The antibody Fv covered a largely helical surface of a bacterial YARHG domain-containing protein, where aromatic and aliphatic side chains lay among charged ones.

Target sequence: MKKAAIAALLFLAGATPGLAQSCDEFWYQRNMIYKEAGYCFKTANAIRNFGNAGCKYDDQADVPLSARLRAEIAEIKSLERAMKCAP

Starting Fv: VH: QVQLVQSGAEVKKPGSSVKVSCKASGGTINYYGVSWVRQAPGQGLEYLGWIHPFFDTAKYNEKFKGRVTITADKSTSTAYMELSSLRSEDTAVYYCARGFPLVFFELISIQYWGQGTMVTVSS VL: DVVMTQSPLSLPVTLGQPASISCRSSQSLVFLLGIILLYWFQQRPGQSPRRLIYKASNLDSGVPDRFSGSGSGTDFTLKISRVEAEDVGVYYCMQGLHGPVTFGQGTKLEIK

Here is the predicted structure of the unmutated complex.
């Protein structure tokens, strides 16, 4: 019990990432939502990571996302602001 | 939508290893986290660990003391879980599951589950 | 490890009546921005688990609205407003904030 709690604290301390790593994870996750919904990426970094094969929508506003997925993207963007990620 | 299809049931002897596969169809695992969870007969759910193929990062439940190895092959959209030094108490159904993890905070959101793979360890 | 404690472990319910399942965690599950990393799963006999509730109170797609989740901090509740025959199974809470991921013991819901 107490050793497991100490190990959990060590994991949390070891899992405390630098801002760049956390920001990369947030960026990745919200763009993955766009990738699966058929967004045609514009930036070289997004195209390199996700590709544009089979994409359908050139404008993010036109991407058919459910209210739930748009809320998820908004939550990730709020986390990026809280972590002071670069825009 | 996406379906996770796992390899078939296995019967193993104590001291051996088992490797279970988990392949995405109708989608991919390459952009998601894949978790592994087991369930011994008549028992609850127990977490083994997790991998994110994009960040090439795996994390494990320390309970298994380095006996578990989780990997992924992005070219086939397949995750693997290998459990070594098998014991009779490792007899369980092993599940893979895909979700939206935040690797560095261990924020695991398990959503889509495979069908399960029964692993029986007997003398 | 964070201990997840469910109550009751066995829950016989009359069809059409409400059911309530408690889950308590040994540590707070509240993350940045008040995001709560508590999840509920249903496992019907012979099937894989199915996610019902994510982030304490959000219904997953395709889950009937007779299911609801509530709670914050360390105390959480799953409710079924009117139990139906298809609700038979084992219900698990799960925390996703503190490594490793841990599950409650399960609550077996059955029709009496």
């Amino acid at each position: 019990m107490k050793k497991a709690a100490i190990a959990a604290l060590l994991f949390l301390a070891g899992a405390t990432p630098g801002l760049a790593q956390s920001c990369d994870e947030f960026w990745y996750q919200r763009n993955m939502i766009y990738k699966e919904a058929g967004y045609c990426f514009k930036t070289a970094n997004a195209i390199r990571n996700f590709g544009n094969a089979g994409c359908k929508y050139d404008d993010q506003a036109d991407v058919p996302l459910s209210a739930r997925l748009r809320a998820e993207i908004a939550e990730i963007k709020s986390l990026e602001r809280a972590m002071k990620c670069a825009p | 939508q996406v379906q996770l299809v796992q390899s078939g049931a296995e019967v193993k002897k104590p001291g051996s290893s088992v490797k279970v596969s988990c392949k995405a169809s109708g989608g991919t695992i390459n952009y998601y986290g894949v978790s592994w969870v087991r369930q011994a007969p008549g028992q609850g759910l127990e977490y083994l660990g997790w991998i994110h193929p994009f960040f090439d990062t795996a994390k494990y439940n320390e309970k298994f003391k380095g006996r578990v190895t989780i990997t992924a092959d992005k070219s086939t959209s397949t995750a693997y879980m290998e459990l070594s030094s098998l014991r009779s108490e490792d007899t369980a159904v092993y599940y893979c599951a895909r979700g939206f993890p935040l690797v560095f905070f261990e924020l695991i959101s398990i959503q889509y589950w495979g069908q399960g793979t029964m692993v029986t360890v007997s003398s | 490890d964070v201990v997840m404690t469910q109550s009751p472990l066995s829950l016989p319910v009359t069809l059409g009546q409400p059911a309530s399942i408690s889950c308590r965690s040994s540590q707070s599950l509240v993350f940045l921005l008040g995001i709560i990393l508590l999840y509920w799963f249903q496992q019907r006999p012979g099937q894989s688990p199915r996610r019902l509730i994510y982030k304490a109170s959000n219904l997953d797609s395709g889950v009937p609205d007779r299911f609801s989740g509530s709670g914050s901090g360390t105390d959480f509740t799953l409710k079924i407003s009117r139990v139906e025959a298809e609700d038979v199974g084992v219900y698990y809470c799960m925390q996703g904030l503190h490594g490793p991921v841990t599950f409650g013991q399960g609550t077996k819901l059955e029709i009496k």

Residues labelled heavy or light belong to the binder and all others to the target, with sequential numbering along each chain. At the start, the heavy loops lay over Q21, Y28, Q29, M32, E36, N49 and F50, while the light chain covered the stretch from R68 to M83. All structures and outcomes here were predicted by a model, and none was tested experimentally.

## Heavy F54W

Heavy F54, in CDR-H2, rested against Y28 and N49. With tryptophan there, the variant scored level with the starting design, which remained the template, or running best. The larger ring met the same residues, so its extra area apparently offered little, although CDR-H3 picked up contacts with Q29, E72 and I76.

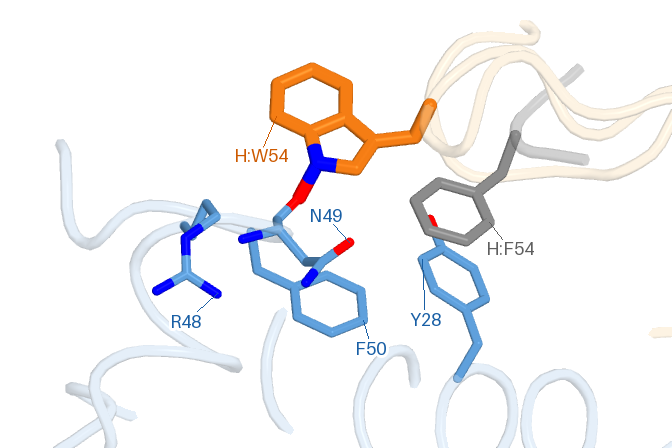
Heavy F54W near target Y28, R48, N49 and F50, with the old side chain gray, the new one orange and target residues blue. Each close-up shows one of several predicted models, with close polar atoms joined by dashes; the description keeps to bonds found in a majority of the models.

## Heavy F104Y

This swap added a hydroxyl to a CDR-H3 ring that touched Q21. The predicted effect was neutral. The Fv moved, and the tyrosine lay against E72, I76 and L79, perhaps trading one patch for another of similar value.

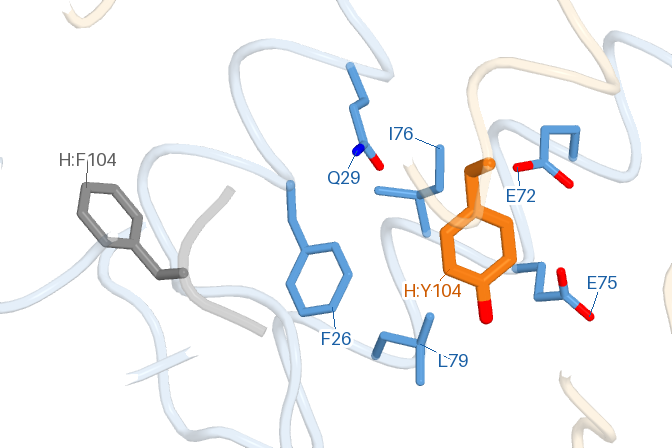
Heavy F104Y near target F26, Q29, E72, E75, I76 and L79, with the old binder overlaid on the new pose.

## Heavy E106W

Heavy E106, in CDR-H3, had no lasting contact with the target. Tryptophan was expected neither to help nor to hurt. Although the binder repositioned, the indole found no consistent partner either, which probably explained the tie.

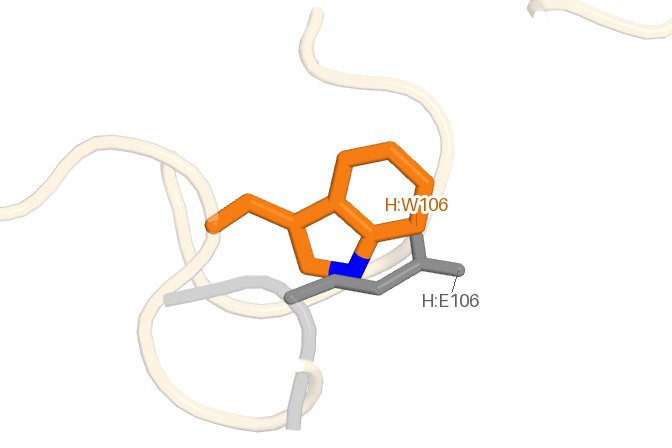
Heavy E106W, with the old binder overlaid on the new pose and no target residue near enough to show.

## Heavy H52M

Methionine replaced a CDR-H2 histidine that leaned on Y28. The variant came out about even in the prediction. Methionine kept that contact, suggesting that a ring was unnecessary here. As the Fv shifted, CDR-H3 reached E72 and I76, while heavy F100 left Q29.

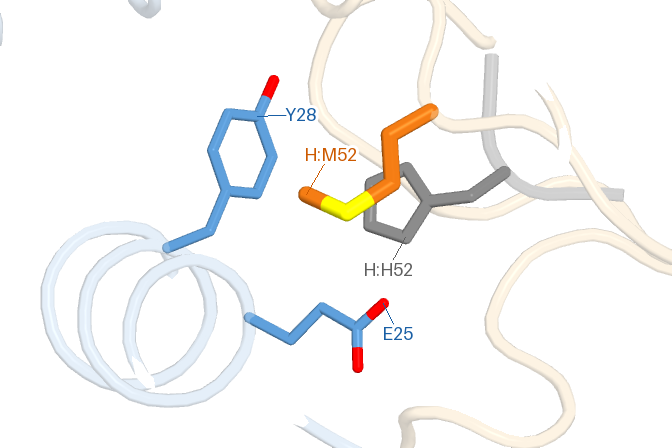
Heavy H52M beside target E25 and Y28.

## Heavy V103K/light I35H

Heavy V103, in CDR-H3, had no regular partner, whereas light I35, in CDR-L1, sat against E75 and L79. The double swap was less likely to bind, by the model. The Fv could not be placed reliably, leaving the new contacts unknown. Losing hydrophobic side chains may have mattered, but neither swap could be singled out.

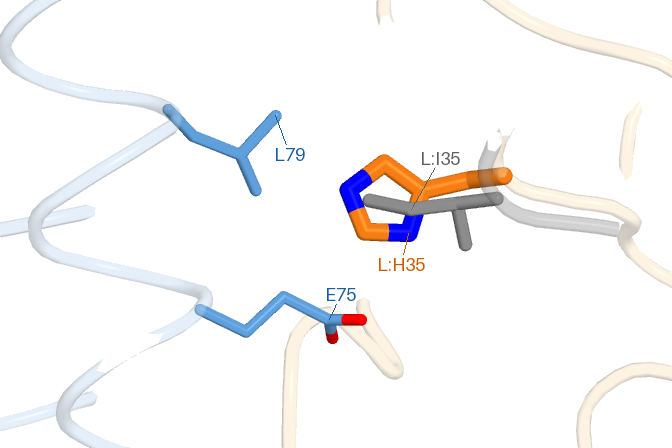
Light I35H near target E75 and L79, with the variant overlaid on the template's pose.

## Heavy N30I

Heavy N30, in CDR-H1, only grazed Y28. Isoleucine left the prediction essentially unchanged. It too merely brushed Y28, so the position seemed peripheral. With some movement of the binder, heavy L102 gained a backbone hydrogen bond to Q29 and heavy F100 lost touch with that residue.

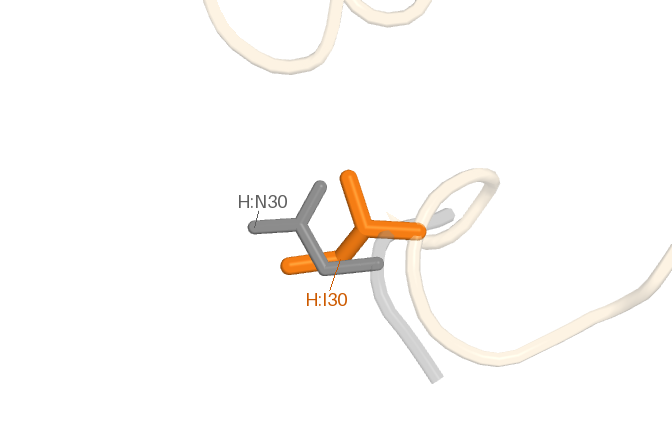
Heavy N30I, with no target residue within drawing range.

## Heavy Y32R

Heavy Y32, in CDR-H1, lay against M32 and E36 and hydrogen-bonded to the latter. The arginine variant scored neither above nor below the template. Arginine retained the M32 contact and formed a salt bridge with E36, plausibly an equivalent way of serving both partners.

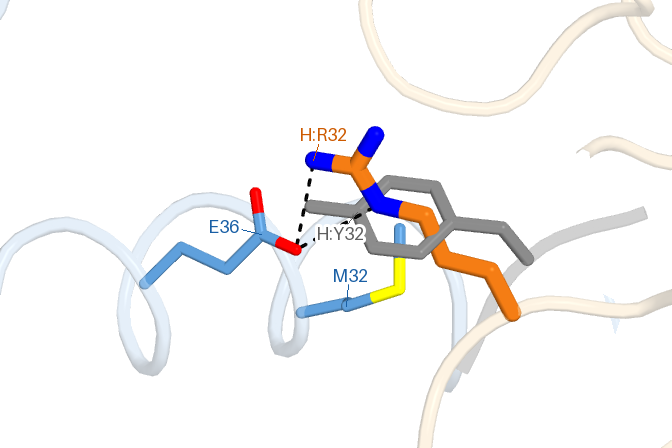
Heavy Y32R beside target M32 and E36.

## Heavy F54H

Histidine replaced the CDR-H2 phenylalanine that touched Y28 and N49. This variant came out ahead in the prediction and became the template. Heavy H54 stayed against Y28 and hydrogen-bonded to N49. The binder also shifted, giving heavy V103 a backbone hydrogen bond to E25 and bringing heavy F104 to G18 and heavy F105 to M83. Since tryptophan had been neutral, a compact polar ring seemed to suit this site better than bulk, though the rearrangement may have contributed.

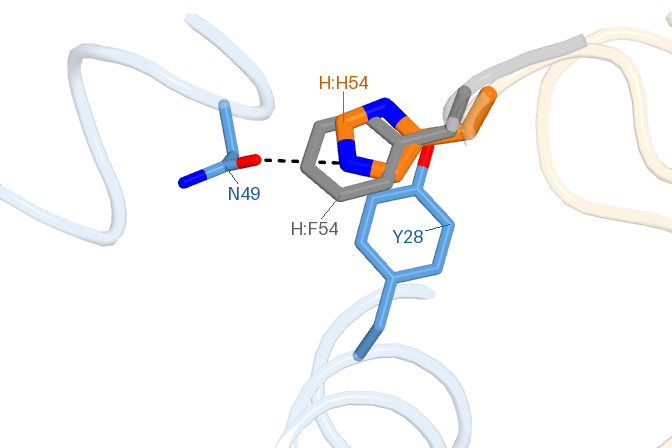
Heavy F54H beside target Y28 and N49.

## Light I35K

Light I35, which contacted E75 and L79, became lysine. The predicted effect was negative. Lysine formed a salt bridge with E75 but lost L79, and the Fv adopted a different placement. The charge pair probably did not repay the lost hydrophobic fit, a reading compatible with the earlier double swap that put histidine here.

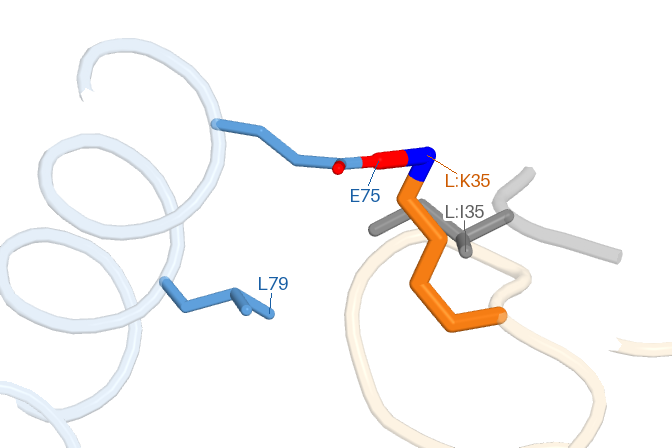
Light I35K beside target E75 and L79.

## Heavy Q111E

Heavy Q111, in CDR-H3, made no persistent target contact. Glutamate was expected to help, and the swap joined heavy F54H in the template. The new carboxylate formed a salt bridge with R68, while heavy F104 reached L10 and heavy F105 reached A7. Because glutamine and glutamate are nearly the same size, complementary charge was the likely reason.

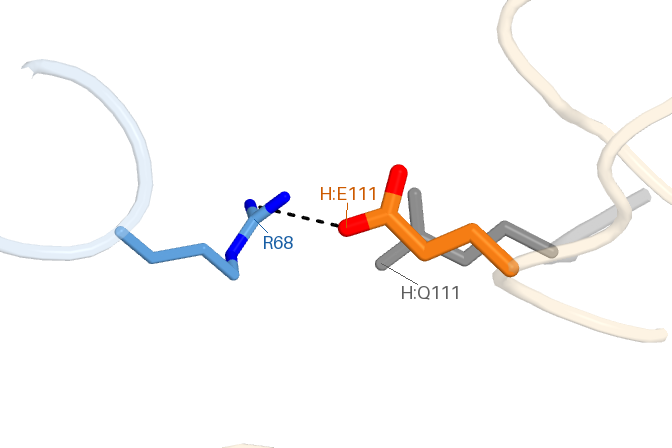
Heavy Q111E beside target R68.

## Heavy F55H/light L33Q

Heavy F55, in CDR-H2, covered E25 and Y28, and light L33, in CDR-L1, nestled against S78, L79 and A82. Swapping both gave a variant that scored far below the template. Heavy H55 only skimmed D24, and light Q33 exchanged its packing for a hydrogen bond to S78. In the shifted complex, heavy Y31 lost Y28 and heavy V103 lost E25. Making both hydrophobic sites polar probably loosened the fit, but this variant could not apportion the damage.

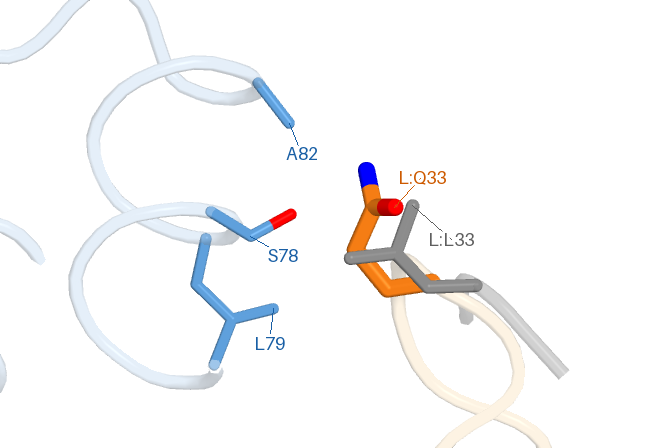
Light L33Q, from the double swap, beside target S78, L79 and A82.

## Heavy P101Y/light K55V

Heavy P101, in CDR-H3, had no stable contact, while light K55, in CDR-L2, formed salt bridges with E72 and E75. By the model, this variant was far less likely to bind. No dependable arrangement of the complex emerged. Valine could not have kept the salt bridges, and tyrosine might have crowded the heavy loop, so either swap could have been responsible.

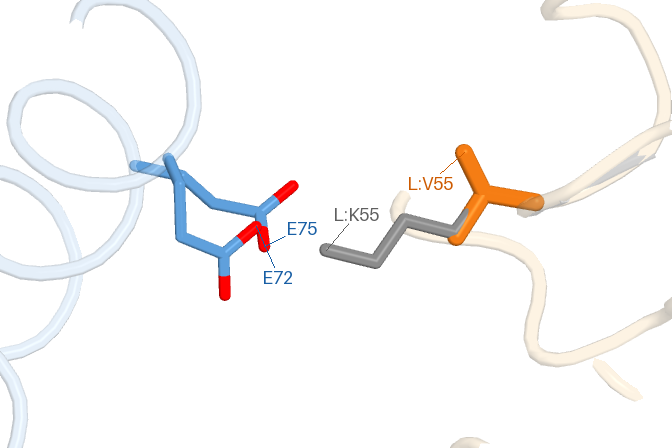
Light K55V near target E72 and E75, with the variant overlaid on the template's pose.

## Heavy A58T/P101V

Neither heavy A58, in CDR-H2, nor heavy P101 consistently touched the target. Together the swaps had a positive predicted effect, and both entered the template. Heavy T58 still had no lasting partner and heavy V101 scarcely reached E25, but neighbouring heavy F100 gained I33 and E72. Removing proline's backbone constraint may have let the loop settle. The swapped residues' own contacts did not explain the gain, and neither swap was tried alone.

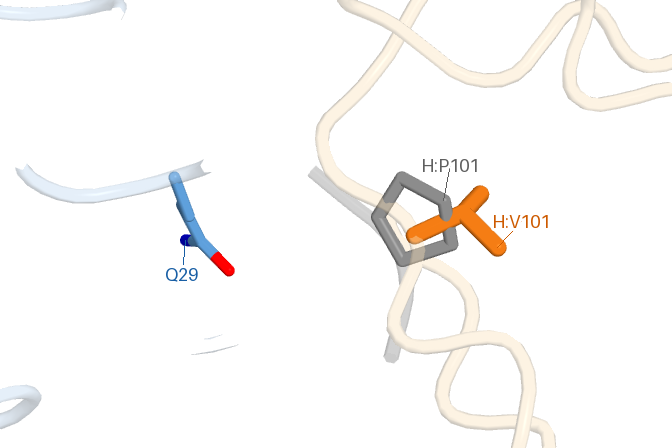
Heavy P101V near target Q29.

## Light S28A

Light S28, in CDR-L1, lacked a regular target partner. Alanine made no appreciable difference to the prediction, and the template stood. The methyl group made only glancing contact with K2, suggesting that little depended on this position.

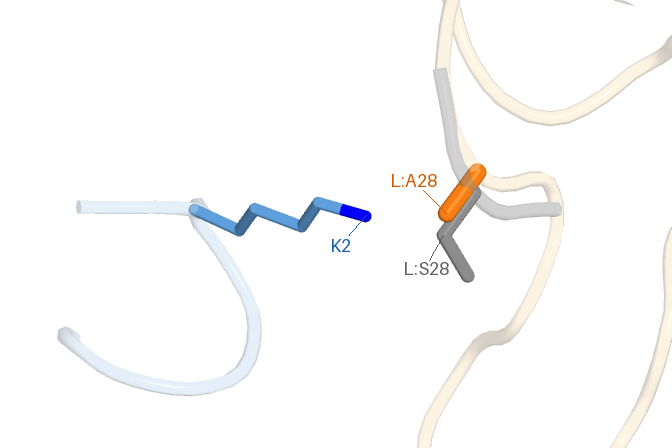
Light S28A near target K2.

## Heavy R98G

Glycine replaced an arginine at the base of CDR-H3 that just brushed E36. The variant came out behind in the prediction. Glycine held no target contact, heavy H54 lost a hydrogen bond it had by then made to Y28, and heavy F105 left A7. These indirect losses suggested that arginine supported the shape of the loops.

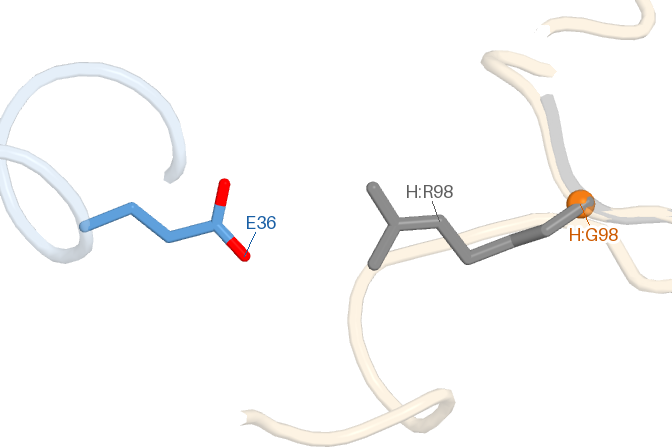
Heavy R98G near target E36.

## Light L33Q

Light L33, now against S78 and L79, was swapped on its own. The change was expected to hurt and was not kept. Glutamine hydrogen-bonded to S78 and touched L79 and A82. Elsewhere, light L97 gained a backbone hydrogen bond to K3, while heavy V103 stopped packing against E25. The cost of burying a polar amide on a largely nonpolar patch probably outweighed the new bonds, and may have accounted for part of the larger loss with heavy F55H/light L33Q.

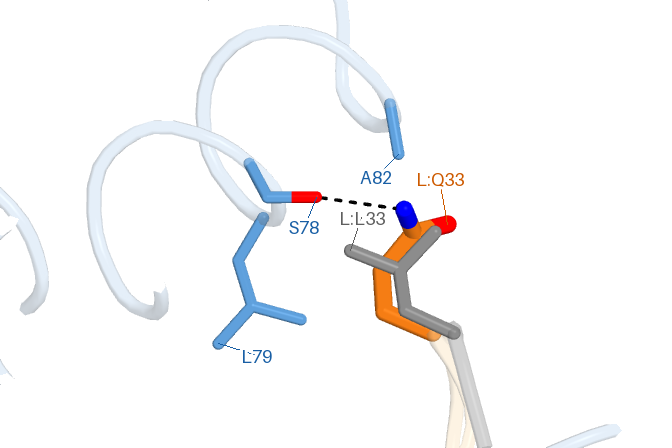
Light L33Q alone, beside target S78, L79 and A82.

## The resulting design

The best design carried heavy F54H/A58T/P101V/Q111E with an unchanged light chain. It scored far above the start, and its interface was predicted with confidence.

Final Fv: VH: QVQLVQSGAEVKKPGSSVKVSCKASGGTINYYGVSWVRQAPGQGLEYLGWIHPHFDTTKYNEKFKGRVTITADKSTSTAYMELSSLRSEDTAVYYCARGFVLVFFELISIEYWGQGTMVTVSS VL: DVVMTQSPLSLPVTLGQPASISCRSSQSLVFLLGIILLYWFQQRPGQSPRRLIYKASNLDSGVPDRFSGSGSGTDFTLKISRVEAEDVGVYYCMQGLHGPVTFGQGTKLEIK

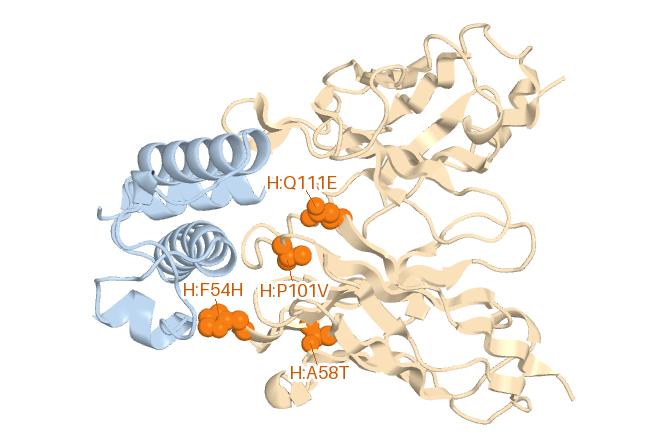
The whole final complex, with the target pale blue, the binder pale orange and side chains that differ from the start as orange spheres.

Around Y28, M32 and E36, the predictions favored rings from the heavy chain: heavy Y31, heavy F55 and heavy F100 supplied packing, and compact, hydrogen-bonding histidine was preferred at heavy 54. Heavy 32 accepted either tyrosine or arginine, each able to touch M32 and bond to E36. CDR-H3 laid hydrophobic side chains along the target, with backbone hydrogen bonds from heavy V103 and heavy F104 to E25. The model also preferred arginine to glycine at heavy 98, and favored heavy T58 and heavy V101 as a pair.

Along the stretch from R68 to L79, the favored pattern was an acid at heavy 111 facing R68, lysine at light 55 facing E72 and E75, and aliphatic side chains at light 33 and light 35 against L79. Added bulk at heavy 54 or heavy 106 brought no predicted benefit. Heavy V103K, heavy F55H, heavy P101Y and light K55V remained suspect, though each fell behind only in combination. The predictions argued most directly against polar replacements for the aliphatic residues covering L79, even when they offered a new hydrogen bond or salt bridge.